Student: What is the target, and how does the starting design sit on it?

The target is 8-oxo-dGTP diphosphatase from Actinomycetes: MPFEPFRAAVAVHGILRDGERTLLMRRADTTHRDGQLALPAGHLDGGEDAVAGLVRELREELGIAADPGACRLRVLVHTAPEHAEDFEYLHLFFDVGGWLGTPRIAEPHKCTELLWADTRTPPPDLVDYVGAALAAAERGETFARHGWPPAQH

The starting binder is a nanobody, numbered sequentially along its chain: QVQLVESGGGLVQAGGSLRLSCAASGYTLSDFTVGWFRQAPGKEREGVAAMNIETGNTLYADSVKGRFTISRDKGKNTVYLQMDSLKPEDTATYYCAAKDKWGNMEKAEHWGQGTQVTVSS

Backbone model:
Amino acid sequence: MPFEPFRAAVAVHGILRDGERTLLMRRADTTHRDGQLALPAGHLDGGEDAVAGLVRELREELGIAADPGACRLRVLVHTAPEHAEDFEYLHLFFDVGGWLGTPRIAEPHKCTELLWADTRTPPPDLVDYVGAALAAAERGETFARHGWPPAQH
Amino acid sequence: QVQLVESGGGLVQAGGSLRLSCAASGYTLSDFTVGWFRQAPGKEREGVAAMNIETGNTLYADSVKGRFTISRDKGKNTVYLQMDSLKPEDTATYYCAAKDKWGNMEKAEHWGQGTQVTVSS
């Protein structure tokens, strides 16, 4: 029988800093998760490496050209599915060390606000695994689990 | 004091070429990221090209990619913008900017006074 590997979804997130502030985007979703704040992010489309996917998403969402050579992985967060039919996710959080252009809302049907915030005092409506990632980064940790049940036994 | 001086602007026919220079004084460019910006009357200033001098990495706006090339001459402490296949839409005042660290080039600490480029049809 051919080996069928486990599959997880992969999302890439960009941490853009201006001093002590980090760029957040307010989600515009007509489903249940409307109005939460998140980092600029998107899914990998396949056939692209994670940095290439991140650079593509930053151009699409913010209209900026990011330097792929200045993108460094800061934290990986492994999230449990919220519902039985959801995917497990590997969320890759990159520091985005440099870019050209001014971030703007380039997809207004998906984003209603850009906000530069000090994430050491996170806003209360920050997406939970984004908050977990940023807190892990502040502790100097490179990996975090989110949404998994406590260890059995 | 850090100063940036642009030169090489002028009037050119569509399809032509110009080479802009940004000469720095009061510091060496080796520790900086250098960018070129432009602003046409009634429009917002836009970034055109940037180079991280230490790594050699370059970025270009989509509107100029394939036509403009940023380069450097460390011996002359100078950054260049080679502009080929010029279009009337490239008409603008072009500014050189330098940023101490990579990051948001719009927040560059040092700006030149600008040089005019006019592309006639």
């Amino acid at each position: 029988m051919p080996f069928e590997p486990f599959r997880a979804a992969v999302a890439v997130h960009g941490i853009l800093r201006d001093g002590e502030r980090t760029l957040l985007m307010r989600r515009a979703d007509t489903t249940h998760r409307d109005g939460q704040l998140a980092l600029p992010a998107g899914h990998l489309d396949g056939g692209e490496d994670a940095v290439a996917g991140l650079v593509r998403e930053l151009r699409e969402e913010l209209g900026i050209a990011a330097d792929p050579g200045a993108c460094r992985l800061r934290v990986l967060v492994h999230t449990a599915p919220e519902h039985a039919e959801d995917f497990e996710y590997l969320h890759l959080f990159f520091d985005v060390g440099g870019w050209l252009g001014t971030p703007r809302i380039a997809e207004p049907h998906k984003c209603t606000e850009l906000l530069w915030a000090d994430t050491r005092t996170p806003p209360p409506d920050l997406v939970d695994y984004v908050g977990a990632a940023l807190a892990a980064a502040e502790r100097g940790e490179t990996f975090a689990r989110h949404g998994w049940p406590p260890a059995q036994h | 004091q850090v100063q940036l001086v642009e030169s090489g602007g002028g009037l050119v026919q569509a399809g032509g070429s110009l080479r802009l220079s940004c000469a720095a004084s009061g510091y060496t460019l080796s520790d900086f990221t250098v960018g070129w910006f432009r602003q046409a009357p009634g429009k917002e200033r836009e970034g055109v090209a940037a180079m991280n001098i230490e790594t050699g990495n370059t970025l270009y706006a989509d509107s100029v990619k394939g036509r403009f090339t940023i380069s450097r001459d460390k011996g002359k402490n100078t950054v260049y913008l080679q502009m080929d296949s010029l279009k009337p839409e490239d008409t603008a005042t072009y500014y050189c900017a330098a940023k101490d660290k990579w990051g948001n080039m719009e927040k560059a600490e040092h700006w030149g006074q600008g040089t005019q480029v006019t592309v006639s049809s």

Tutor: Every complex here is modeled and every outcome predicted, with nothing measured. The binder's CDR3 lies along a target strand: G103 makes backbone hydrogen bonds with the target's G97 and W99, while W102 and N104 rest against W99. CDR2's L59 covers the target's A65, A66, D67, W99 and L100. The binder's N57 and W102 hydrogen-bond to D67, and its D62 and K107 form salt bridges with the target's R59 and D18, respectively.

Student: How would you label G103Q with N104K?

Tutor: Strongly detrimental, by prediction. The original CDR3 pair lies against the target's G97–W99 strand, but the variant cannot be placed reliably. Longer side chains may obstruct that close approach, though either mutation could be responsible.

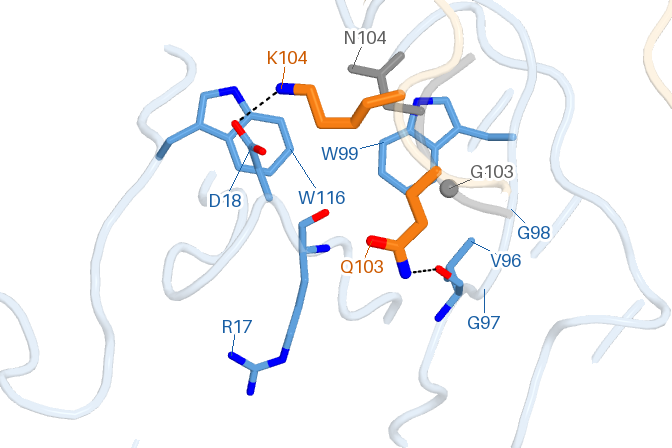
G103Q and N104K near the target's G97, G98 and W99, with old side chains gray, new ones orange and target residues blue. These views use one predicted model apiece and draw its polar contacts as dashes; the discussion ignores those that don't recur across predictions.

Student: Does D31K with E54K gain binding?

Tutor: Yes, it is predicted to, and it becomes the incumbent, our best design so far. Neither position, in CDR1 and CDR2 respectively, steadily touches the target before or after. Trading two acids for lysines may suit this acidic target at a distance, but contacts don't explain the gain.

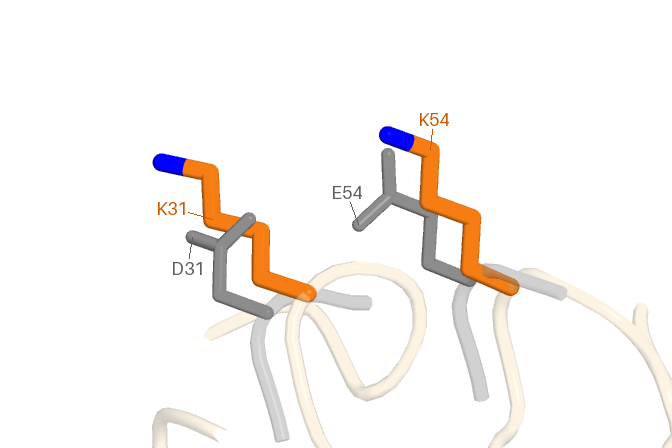
D31K and E54K, with no target residue close enough to draw.

Student: Is E109D an upgrade over the incumbent?

Tutor: No, it's a predicted downgrade. This CDR3 side chain shortens but keeps its charge. Neither version has a lasting target contact, so the cause is unclear.

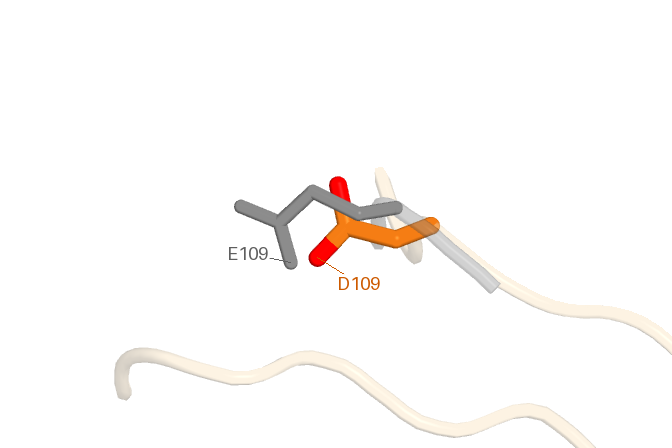
E109D, with no target residue within drawing range.

Student: What label fits L59D with K107R?

Tutor: The prediction is heavily detrimental, with no dependable binding arrangement. Aspartate replaces the binder's leucine on a largely nonpolar patch, close to the target's negative D67, which plausibly hurts. Arginine could in principle keep lysine's salt bridge to the target's D18, but its own effect is unknown.

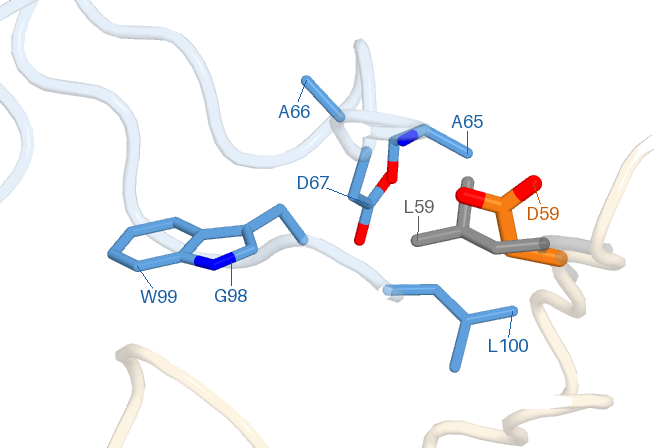
L59D beside the target's A65, A66, D67, W99 and L100.

Student: Is L59P a gain-of-binding variant?

Tutor: No, it loses a great deal of predicted binding. Of leucine's partners on the target, proline keeps only A65. The binder's N52 gains a hydrogen bond to the target's D67, apparently too little to replace the packing against W99 and L100.

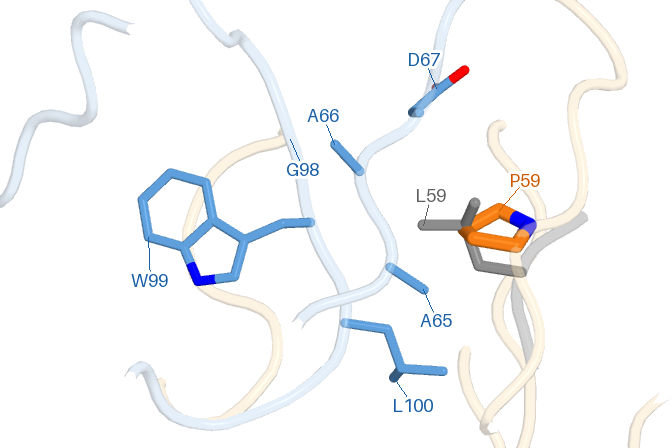
L59P facing the target's A65, D67, W99 and L100.

Student: Would L59A be an upgrade?

Tutor: No, it's a steep computed downgrade, and the binder's placement becomes uncertain. Alanine is nonpolar but presumably too short to span the target's A65 and W99 as leucine does. Size seems to matter as well as hydrophobicity.

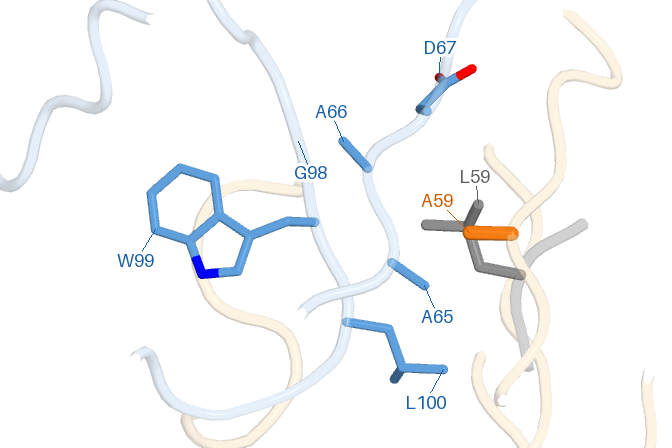
L59A near the target's A65, W99 and L100.

Student: Is M105H beneficial, detrimental or neutral?

Tutor: Severely detrimental in the model. In the incumbent, this CDR3 methionine makes a backbone hydrogen bond with the target's W99. With histidine, no convincing complex emerges. The backbone atoms remain, so perhaps the stiffer, more polar ring fits poorly and displaces the loop.

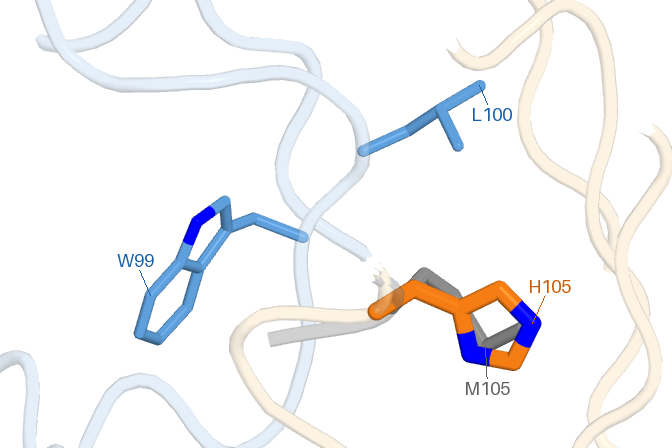
M105H alongside the target's W99 and L100.

Student: Does E106T gain binding?

Tutor: No, predicted binding falls. The CDR3 glutamate lies against the target's G101, whereas threonine only grazes the target's T102. The shorter, branched side chain may lack the reach for this loop.

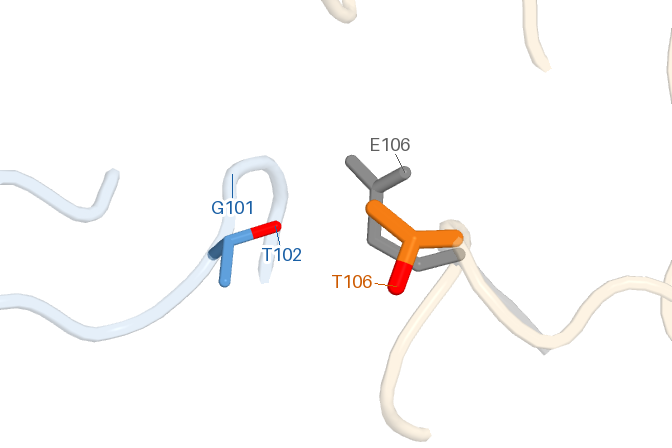
E106T by the target's G101 and T102.

Student: Is L59G with K107N an upgrade?

Tutor: No, it's a major predicted downgrade, without a trustworthy placement. Glycine removes the side chain covering the target's W99 and L100, and neutral asparagine cannot form a salt bridge with its D18. Changing the leucine alone already hurts badly, so we can't tell how much the lysine matters.

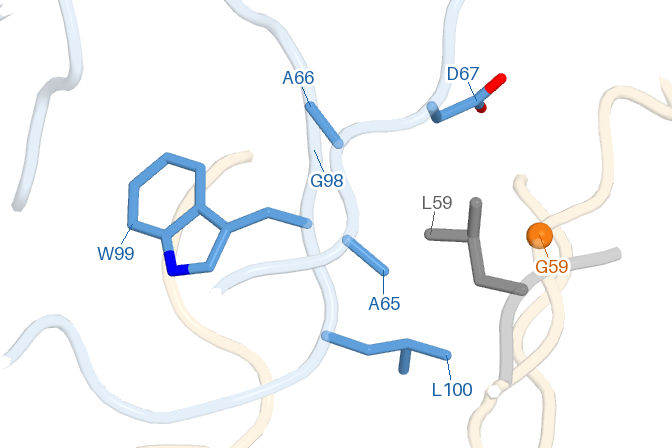
L59G opposite the target's A65, D67, W99 and L100.

Student: How do you label G103M with N104I?

Tutor: Sharply detrimental, as modeled. The original pair's contacts with the target's G97 and W99 give way to an unsettled complex. Nonpolar replacements fare badly just as polar ones do, which suggests a problem of space or backbone shape.

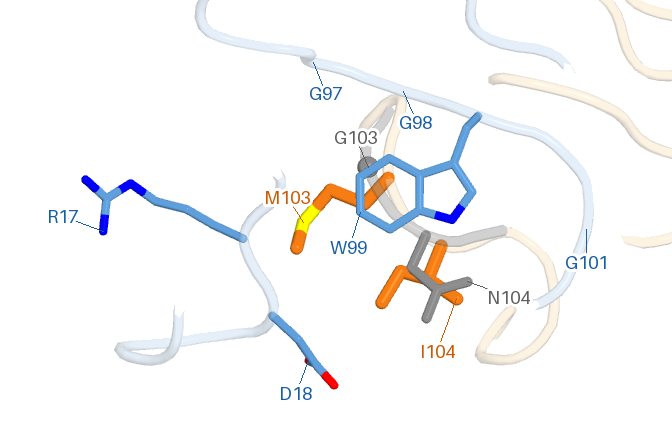
G103M and N104I near the target's G97, G98 and W99.

Student: Is there a binding gain from L29V with I53G?

Tutor: Yes, a predicted gain, and both mutations join the incumbent. These CDR1 and CDR2 positions have no persistent target contact in either form. Smaller residues might let the loops settle differently, but that is conjecture, and neither mutation can be credited alone.

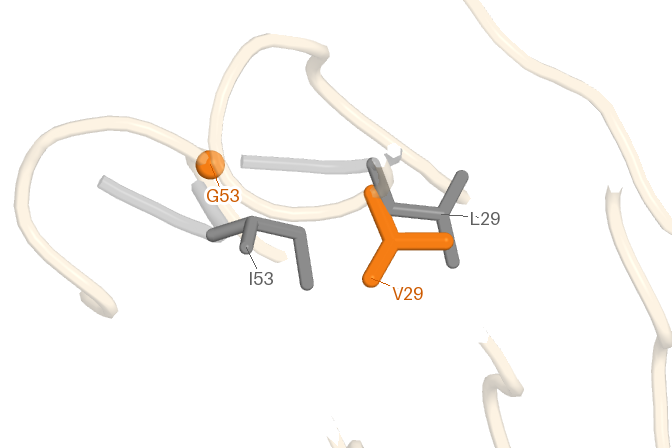
L29V and I53G, with no target residue near enough to show.

Student: Is K101Y an upgrade?

Tutor: No, it's a large downgrade by prediction. Neither residue at this binder position steadily touches the target, yet the binder's M105 loses its packing against the target's L100. Swapping a charge for an aromatic ring may reshape CDR3.

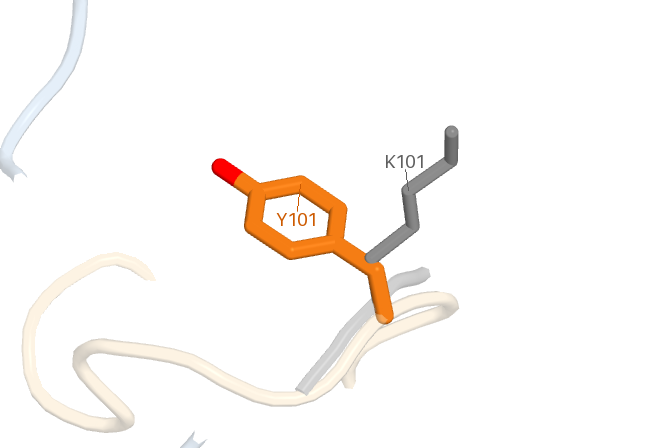
K101Y, with no target residue in drawing range.

Student: Which label suits T28S?

Tutor: Neutral, as computed, so the incumbent stays. Serine keeps the hydroxyl and drops a methyl at a CDR1 position that has no regular target contact either way.

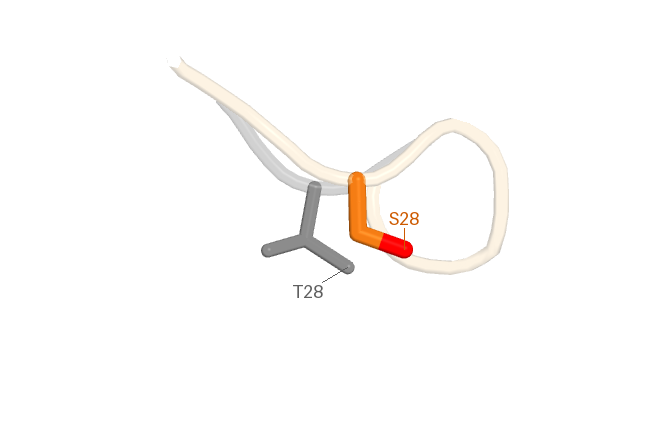
T28S, with no target residue close enough to appear.

Student: Does T33A gain binding?

Tutor: Yes, it gains in the prediction and is carried forward. This CDR1 position has no steady contact before or after, but the interface shifts. The binder's N52 gains a hydrogen bond to the target's D67, and its E106 gains one to the target's G101 backbone. Meanwhile, G103 loses its bond to the target's G97, and M105 its packing against L100. The smaller residue may allow a favorable repositioning. That packing also disappears with K101Y, so its loss alone doesn't decide the outcome.

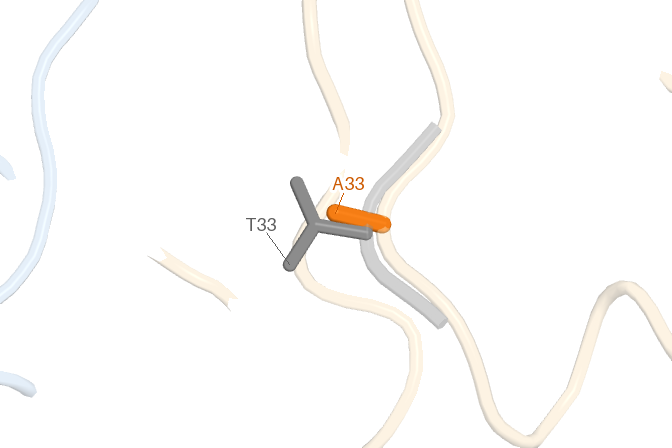
T33A, with no target residue near enough to draw.

Student: Is G103W with E106K an upgrade?

Tutor: No, it's a drastic predicted downgrade, and the model finds no reliable fit. Tryptophan adds bulk where the binder's glycine bonds to the target's W99 backbone. Lysine reverses the charge of the glutamate that bonds to the target's G101. Either could be disruptive.

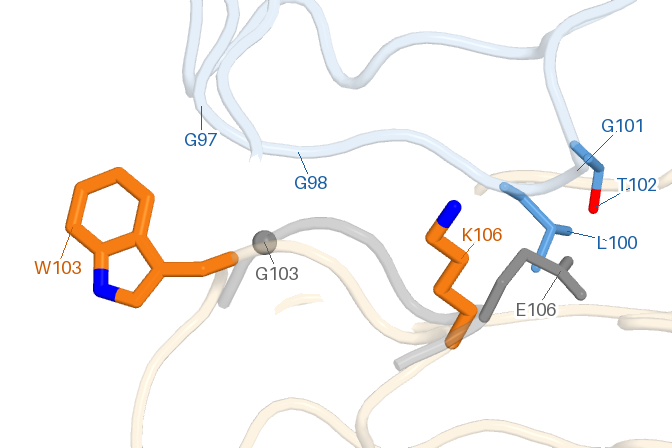
G103W and E106K near the target's G97, G98, G101 and T102.

Student: Which design is best overall?

Tutor: The one carrying L29V, D31K, T33A, I53G and E54K. Its predicted binding is far better than the starting design's, and its interface is modeled confidently, although no mutated position steadily touches the target.

Its sequence is: QVQLVESGGGLVQAGGSLRLSCAASGYTVSKFAVGWFRQAPGKEREGVAAMNGKTGNTLYADSVKGRFTISRDKGKNTVYLQMDSLKPEDTATYYCAAKDKWGNMEKAEHWGQGTQVTVSS

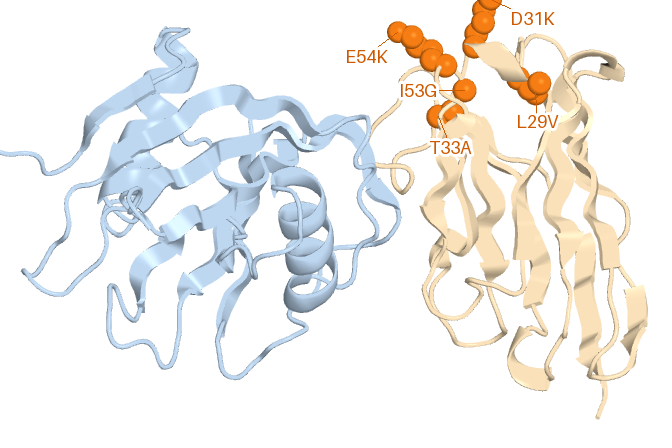
The final complex, with the target pale blue, the binder pale orange and side chains that differ from the start as orange spheres.

Student: So what does this target want from a binder?

Tutor: The predictions favor a leucine-sized nonpolar side chain at binder position 59, covering the target's A65–D67, W99 and L100. They favor a CDR3 that hydrogen-bonds to the target's W99 through G103, N104 and M105, with E106 reaching its G101. Every variant replacing the glycine fares badly, though each carries another mutation.

The best model also surrounds the target's D67 with hydrogen bonds from the binder's N52, N57 and W102. It pairs the binder's D62 and K107 with the target's R59 and D18, although the binder's K65 puts a like charge near R59.

On these predictions, avoid shrinking the binder's L59 or E106, crowding its G103, or introducing M105H, K101Y or E109D. The computed gains come from smaller or more positive residues in CDR1 and CDR2, outside the direct contacts.